Q: The target is a putative transcriptional regulator from Fervidobacterium.

Target sequence: MRRKCACQHRGEGHHGPHICEQIGFSVGDYLTAVILKELSKKPMHGYELYDKISQAEYYPFKHDQSVIYSLLRKLNAHGLVSYSLQEGNGGLRKVYEITEEGLKYLEQLVEYISRLKQAFDLFLNA

Starting nanobody binder: EVQLVESGGGVVQPGGSLRLSCVASRIIDDLDLMAWYRQTPGNQRDWLATINWTRKSAYADSVKGRFTVSRDNAKNTVYLQMNSLRPEDTALYYCRDPFPQYWGQGTLVTVSS

Predicted starting complex, target first:
Amino acid sequence: MRRKCACQHRGEGHHGPHICEQIGFSVGDYLTAVILKELSKKPMHGYELYDKISQAEYYPFKHDQSVIYSLLRKLNAHGLVSYSLQEGNGGLRKVYEITEEGLKYLEQLVEYISRLKQAFDLFLNA
Amino acid sequence: EVQLVESGGGVVQPGGSLRLSCVASRIIDDLDLMAWYRQTPGNQRDWLATINWTRKSAYADSVKGRFTVSRDNAKNTVYLQMNSLRPEDTALYYCRDPFPQYWGQGTLVTVSS
């Protein structure tokens, strides 16, 4: 686990990453928030998700497709997303969906992003 | 721009129940993610519950099992059913649309004998 939360007991009923006494907020943390936001709108297979993120004005960074799939596997392993198999043109495809734990984590990320936005506004106007 | 209006707050005895409503000022389709928060004087707003377009929900540990979030898309309304209320649940309750970021005005819940 890349992060530890000093304000919560370790390993007890908590299944995903936590934002607590963590130092910094990486581009990878933001990409996680973007993925969870898009999956909270509807289930998607990985290519559809990649395409939406590549076109999103609120995510102006470039990532190759392998980064998205690697992060989806990590999020699934932490129980933040799940998938089902559906028939597609090239056989079975994974269709990802946000989980209850994913929604909880997304809310934590949104709260942290909101605090950062305020800090950025103050920094730029100071 | 969406305005959110909470209602249903009031005074209730410990152990009682209340249902809060949050009505958006215009129709929002099933794509929205809606949340409930509460705030006591001098403290940050605390997240309570979130519900998405497929009615999948998540809860803070402090209210899980006692509070239930639901939505009626035909009425453009999100609900918070609060059961087994405690004096610690006394707060100003807000609904929130995090995308885009909108807050309601809040509805006061007081749990006292």

A: All structures and outcomes here are computed predictions, with nothing measured in a lab.

Q: The binder's N52, in CDR2, grazes target S40, I98 and L103. Might the N52R variant be expected to bind more poorly?

A: Yes, poorer binding is expected, so the starting design remains the reference. The variant has no reliable placement on the target; arginine may be too long for this spot.

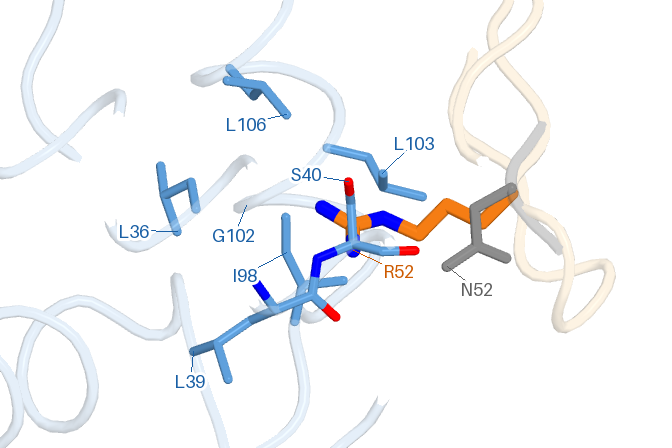
N52R overlaid on the earlier pose near target S40, I98 and L103, with the old side chain gray, the new one orange and target residues blue. The close-ups each come from a single predicted structure, whose polar contacts are dashed; the discussion ignores those that don't recur across predictions.

Q: F99, in CDR3, rests against target K37, L106 and V110. Where does F99L stand relative to the reference?

A: Behind it in predicted binding, with no dependable pose. Leucine is still hydrophobic, but perhaps covers this patch less well than the broad ring.

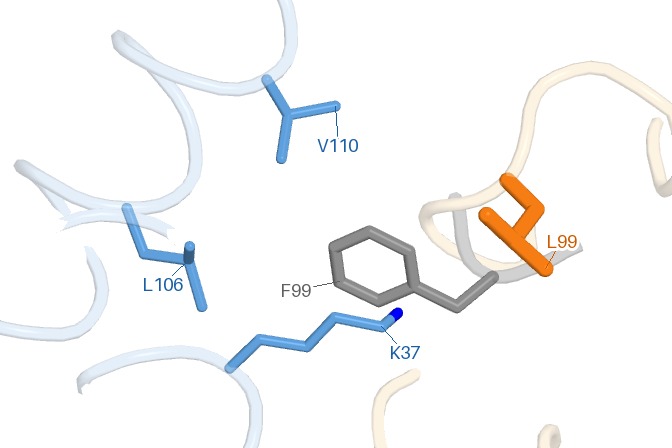
F99L beside target K37, L106 and V110.

Q: R96, in CDR3, forms a salt bridge with target E107 and a hydrogen bond with target S114. True or false: R96N strengthens predicted binding.

A: False; it is predicted to weaken, and the pose becomes uncertain. Short, neutral asparagine cannot form that salt bridge, a likely cause.

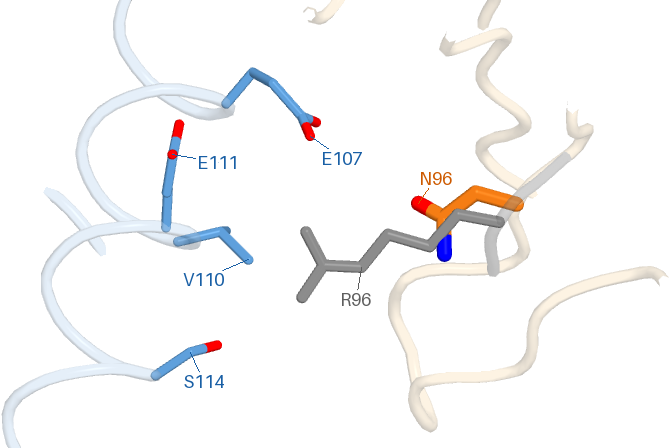
R96N near target E107, E111 and S114.

Q: L33 in CDR1 skims target S40, L103 and L106, T50 in CDR2 brushes target E107, and Q101 in CDR3 hydrogen-bonds to target S114. By your best estimate, do L33F, T50V and Q101Y together strengthen, weaken or preserve binding?

A: They weaken it, by this estimate, and no clear pose emerges. Crowding by the new rings or loss of threonine's hydroxyl could be responsible, but the effects cannot be separated.

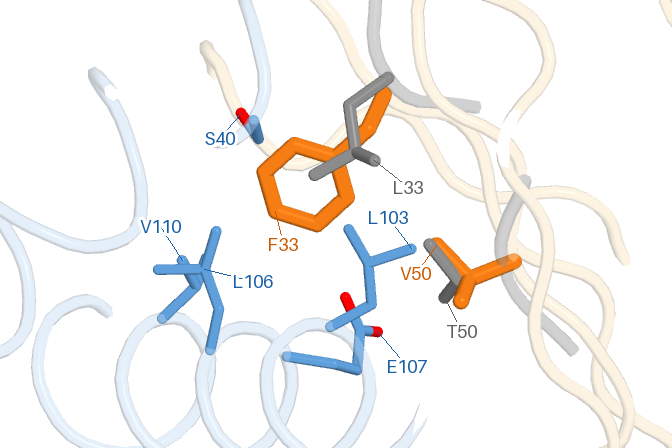
L33F and T50V near target S40, L103, L106 and E107.

Q: Would you expect R96T, replacing the arginine that reaches target E107 and S114, to loosen the binder's hold?

A: Yes, the modelled hold loosens, leaving the placement uncertain. Threonine shares asparagine's drawbacks, suggesting that this position needs reach, positive charge or both.

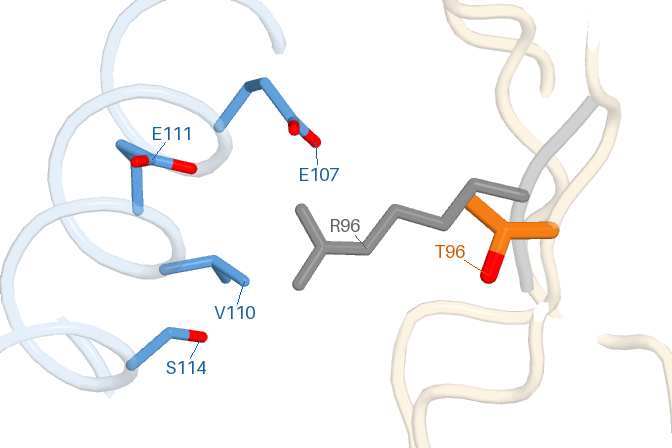
R96T near target E107, E111 and S114.

Q: N52 lies lightly against target S40, I98 and L103, and F99 covers target K37, L106 and V110. Might a variant combining N52R and F99L bind more poorly?

A: Yes, poorer binding is expected, again without a trustworthy pose. Neither mutation appears to rescue the other.

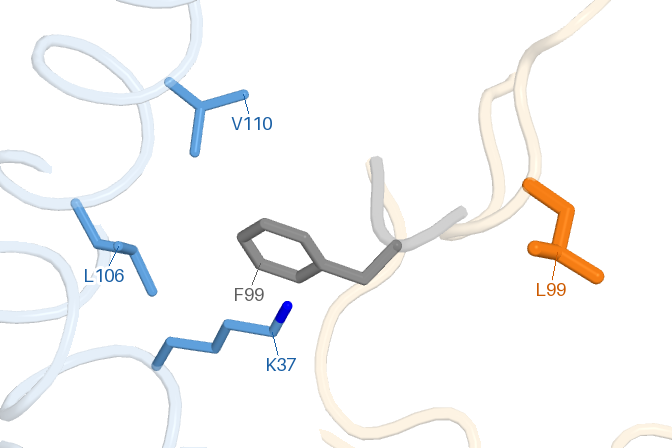
F99L overlaid on the earlier pose beside target K37, L106 and V110.

Q: D32 in CDR1 has no lasting target contact, and W53 in CDR2 just reaches target K41. Where does D32E with W53I stand?

A: Far ahead in predicted binding, and it becomes the reference. E32 now lies against target K41, while I53 only grazes it. Glutamate's extra carbon may bring its negative charge nearer the lysine, though removing the bulky tryptophan could also contribute.

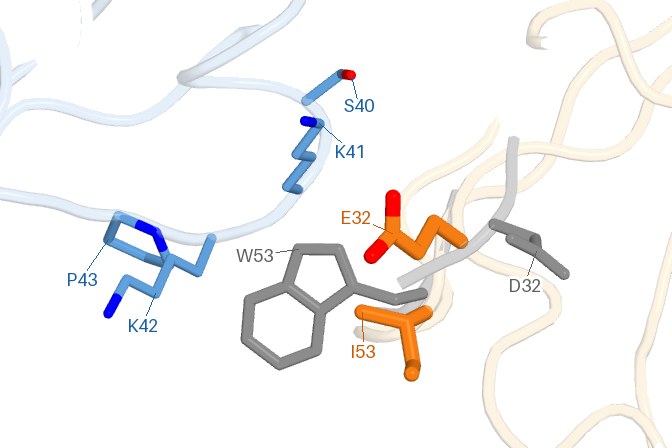
W53I and D32E near target S40, K41, K42 and P43.

Q: In CDR2, N52 now hydrogen-bonds to the backbone of target S40. K56 lies along target E97, I98, T99 and L103, forming a salt bridge with that glutamate, and Y59 brushes target K104. True or false: N52D, K56G and Y59K together strengthen predicted binding.

A: False; computed binding is far weaker, with no settled pose. Glycine removes the side chain behind K56's contacts, aspartate cannot donate asparagine's hydrogen bond, and K59 puts like charges close together. Any of these could matter.

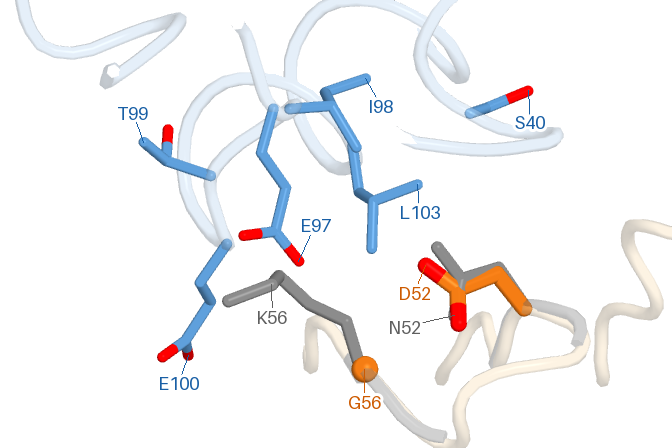
K56G and N52D overlaid on the earlier pose near target S40, E97, I98 and L103.

Q: N52 bonds to target S40, S57 in CDR2 skims target E100 and L103, and F99 meets target K37 and V110. Would you estimate that N52R, S57T and F99L strengthen, weaken or preserve binding?

A: They weaken it greatly, by this estimate, and the binder cannot be placed reliably. N52R and F99L, each unfavorable alone in the starting design, are likely causes; the role of S57T is unknown.

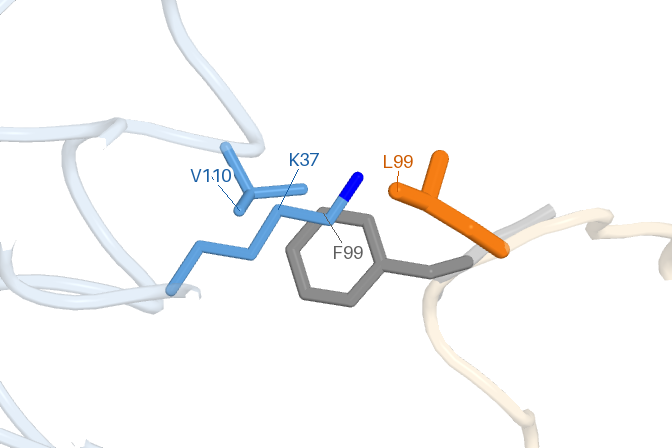
F99L overlaid on the earlier pose beside target K37 and V110.

Q: E32 rests on target K41, and F99 on target K37 and V110. Would you expect E32H with F99Q to loosen the hold?

A: No, the predicted hold is about the same, and the reference stays. H32 still meets target K41, Q99 makes no stable contact, L33 gains target L106, and Q101 loses its bond to target S114. The contacts do not explain this tolerance, but phenylalanine is apparently dispensable in some combinations.

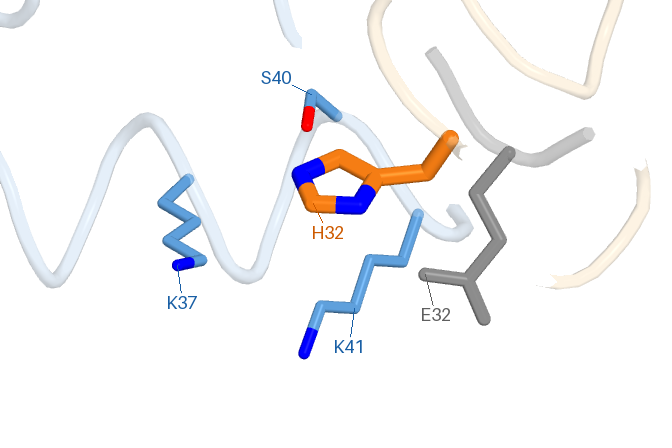
E32H near target K37, S40 and K41.

Q: P100, in CDR3, has no persistent contact with the target. Might the P100R variant bind more poorly?

A: No; it is predicted to bind better and becomes the reference. R100 makes no persistent contact either, so any benefit is probably indirect, perhaps through loop shape or charge.

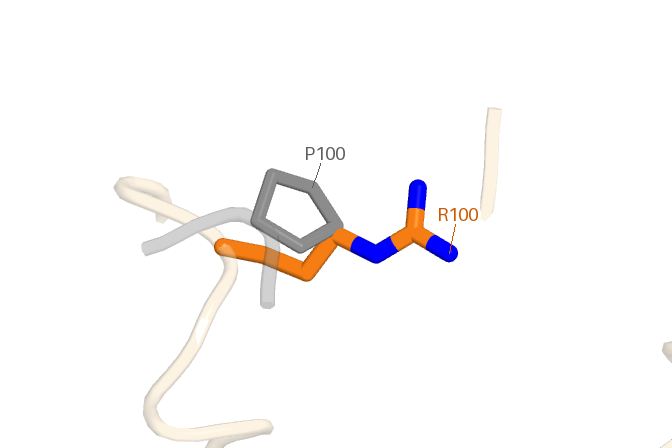
P100R, with no target residue close enough to show.

Q: Y59 grazes target K104, P98 in CDR3 grazes target E107 and V110, and F99 covers target K37, L106 and V110. Where does a variant with Y59N, P98M and F99V stand?

A: Behind the reference in predicted binding. N59 remains marginal and M98 settles against target V110, but V99 contacts target K41 instead of the ring's patch. Leaving that patch may contribute, though no mutation is isolated.

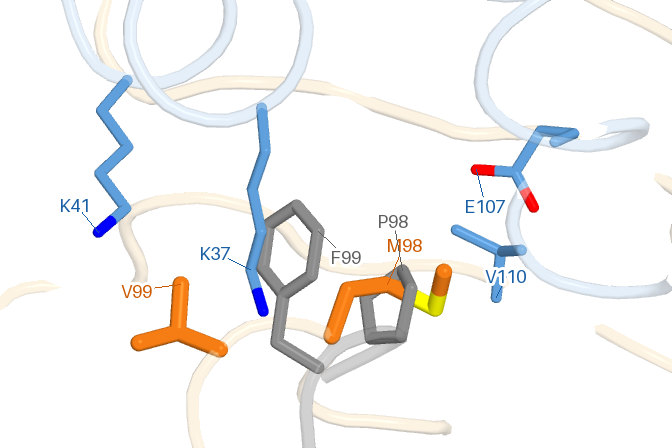
F99V and P98M, with the old binder overlaid on the new pose, near target K37, K41, E107 and V110.

Q: True or false: P98L alone, replacing the proline that skims target E107 and V110, strengthens predicted binding.

A: True, computed binding improves, and this becomes the reference. L98 presses against both residues, probably filling space that proline leaves open.

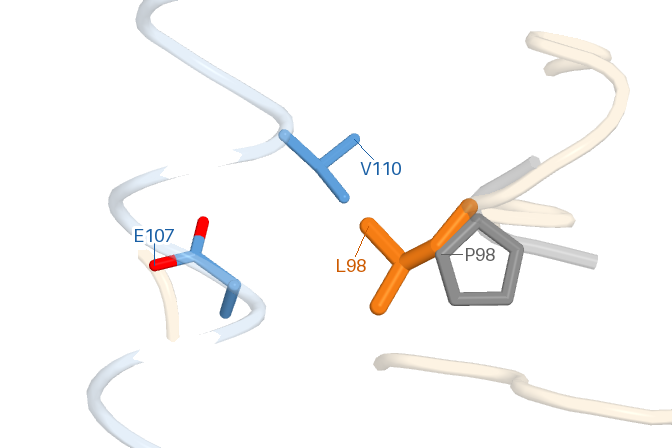
P98L beside target E107 and V110.

Q: M34 in CDR1 has no regular target contact, T54 in CDR2 brushes target K41, and R96 now forms a salt bridge with target E111. What is your estimate for M34V, T54L and R96K: stronger, weaker or preserved binding?

A: Stronger, by this estimate, and all three enter the reference. V34 stays off the target, L54 lies against target K41, and K96 keeps the salt bridge. Q101 gains a hydrogen bond to target E111, while I53 loses target K41 and K56 loses its packing and salt bridge with target E97. Leucine against lysine's hydrocarbon stem plausibly helps, but the credit belongs to the set.

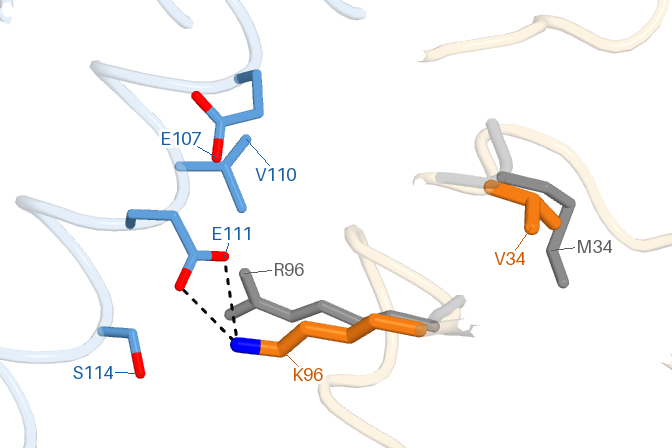
R96K and M34V, shown with target E107, V110, E111 and S114.

Q: S57 skims target E100 and L103, A58 in CDR2 sits against target E100 and K104, and L98 against target E107. Would you expect S57H, A58I and L98I to loosen the hold?

A: Yes, the modelled hold loosens. H57 grazes target E100, I58 keeps alanine's partners, and I98 shifts to target V110. T50 and I53 gain contacts, but in the framework Y37 loses its hydrogen bond to target E107 and W47 loses target K104. Added bulk may be nudging the binder aside.

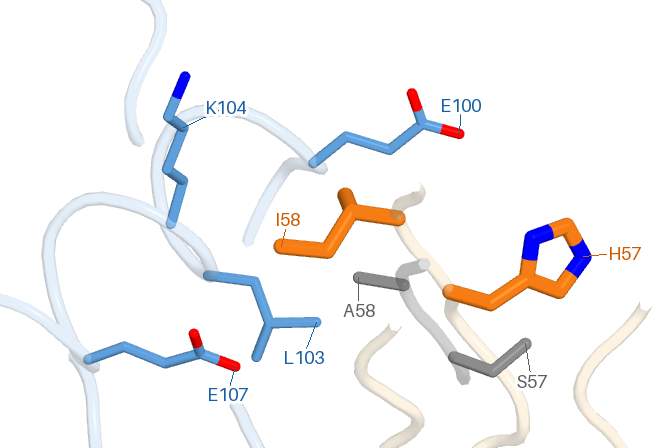
A58I and S57H near target E100, L103 and K104.

Q: Might L98K, replacing the leucine against target E107, be expected to give poorer binding?

A: Yes, poorer binding is expected. K98 contacts target V110 and forms salt bridges with target E107 and E111, and T50 and I53 gain contacts. However, F99 loses target L106 and Q101 its bond to target E111. The bridges may not repay those losses and the cost of stripping water from a charge.

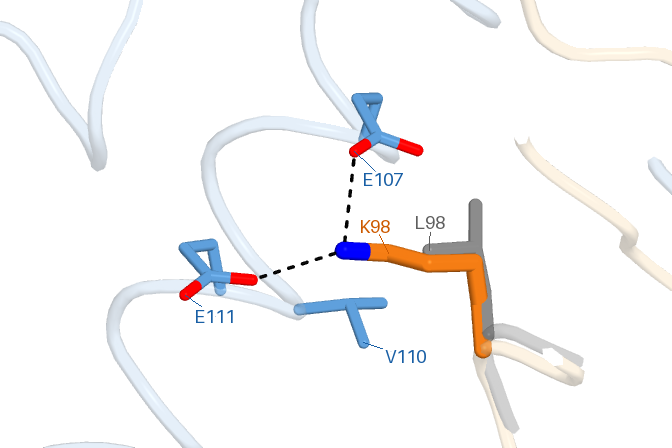
L98K beside target E107, V110 and E111.

Q: L33 now rests against target L106. Where does L33H stand relative to the reference?

A: Far behind in predicted binding. H33 instead contacts and hydrogen-bonds to target S40. L98 gains target V110, but E32 loses its packing and salt bridge with target K41, and Q101 its bond to target E111. A polar ring seems to suit this hydrophobic spot poorly and to unsettle its neighbor.

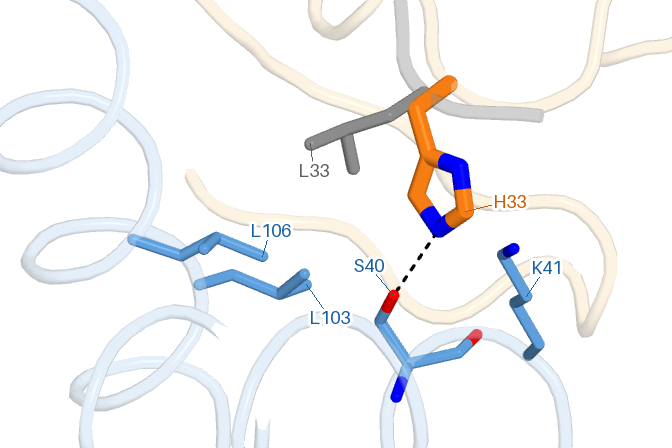
L33H near target S40, K41, L103 and L106.

Q: With L33 on target L106 and L98 on target E107, true or false: L33M plus L98V strengthens predicted binding.

A: False; computed binding gets weaker. M33 reaches target L103, L106 and E107, and V98 meets target E107 and V110. T50 and K96 gain polar contacts with target E107, while Q101 loses its bond to target E111. That loss may matter, but the contacts offer no clear explanation.

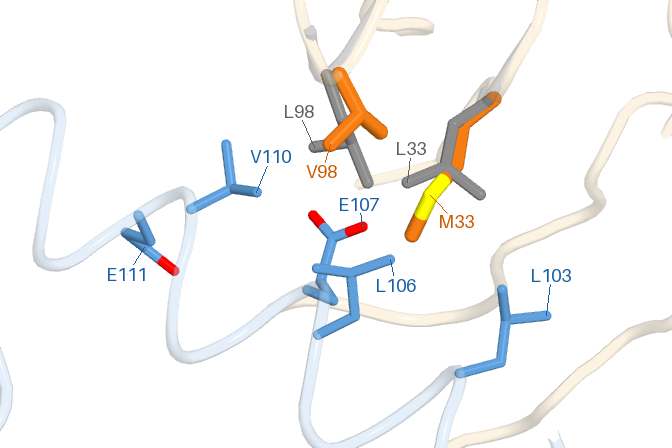
L33M and L98V near target L103, L106, E107 and V110.

Q: A58 touches target E100 and K104, and F99 covers target K37, L106 and V110. Would you estimate that A58N with F99Y strengthens, weakens or preserves binding?

A: It weakens it greatly, by this estimate. N58 keeps only target K104, and Y99 loses target L106. N52 gains a hydrogen bond to target S40, but E32 loses target K41, salt bridge included, and W47 loses target K104. Either larger, more polar side chain could be disturbing the fit.

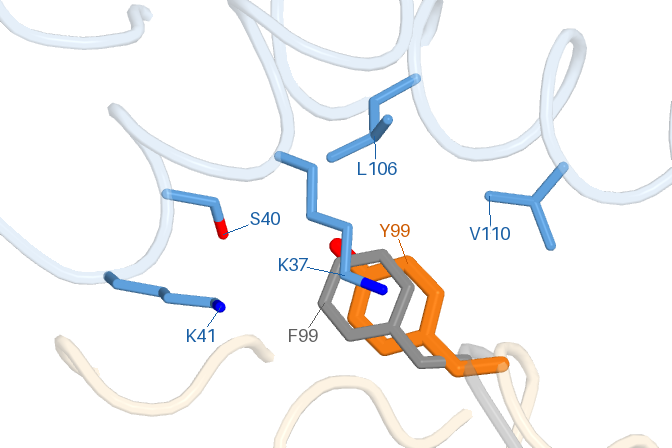
F99Y near target K37, L106 and V110.

Q: Which design is best overall?

A: The one carrying D32E, M34V, W53I, T54L, R96K, P98L and P100R. It is predicted to bind far better than the start, with a confidently modelled interface.

Its sequence: EVQLVESGGGVVQPGGSLRLSCVASRIIDDLELVAWYRQTPGNQRDWLATINILRKSAYADSVKGRFTVSRDNAKNTVYLQMNSLRPEDTALYYCKDLFRQYWGQGTLVTVSS

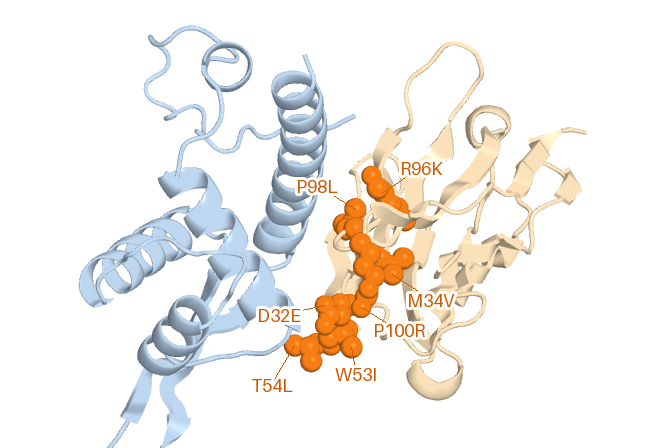
The whole final complex, with the target pale blue, the binder pale orange and side chains that differ from the start as orange spheres.

Q: What does this target want from a binder?

A: The predictions favor a hydrophobic center flanked by complementary charges. In the center, L33 meets target L106, F99 covers target K37, L106 and V110, and L98 lies along target E107. On one flank, acidic E32 and nonpolar L54 engage target K41. On the other, a long positive side chain at binder position 96 pairs with target E107 or E111, and Q101 hydrogen-bonds to target E111 and S114.

They also favor keeping N52 on the backbone of target S40, K56 along target I98, T99 and L103, and small A58 against target E100 and K104, though the evidence for K56 and A58 comes from combined mutations. Framework aromatics Y37 and W47 support the contact with target E107, and arginine is preferred to proline at binder position 100.

They disfavor arginine at binder position 52, short neutral residues at 96, histidine at 33, lysine at 98 and leucine at 99. Extra contacts, even salt bridges, do not guarantee better predicted binding when existing ones are displaced.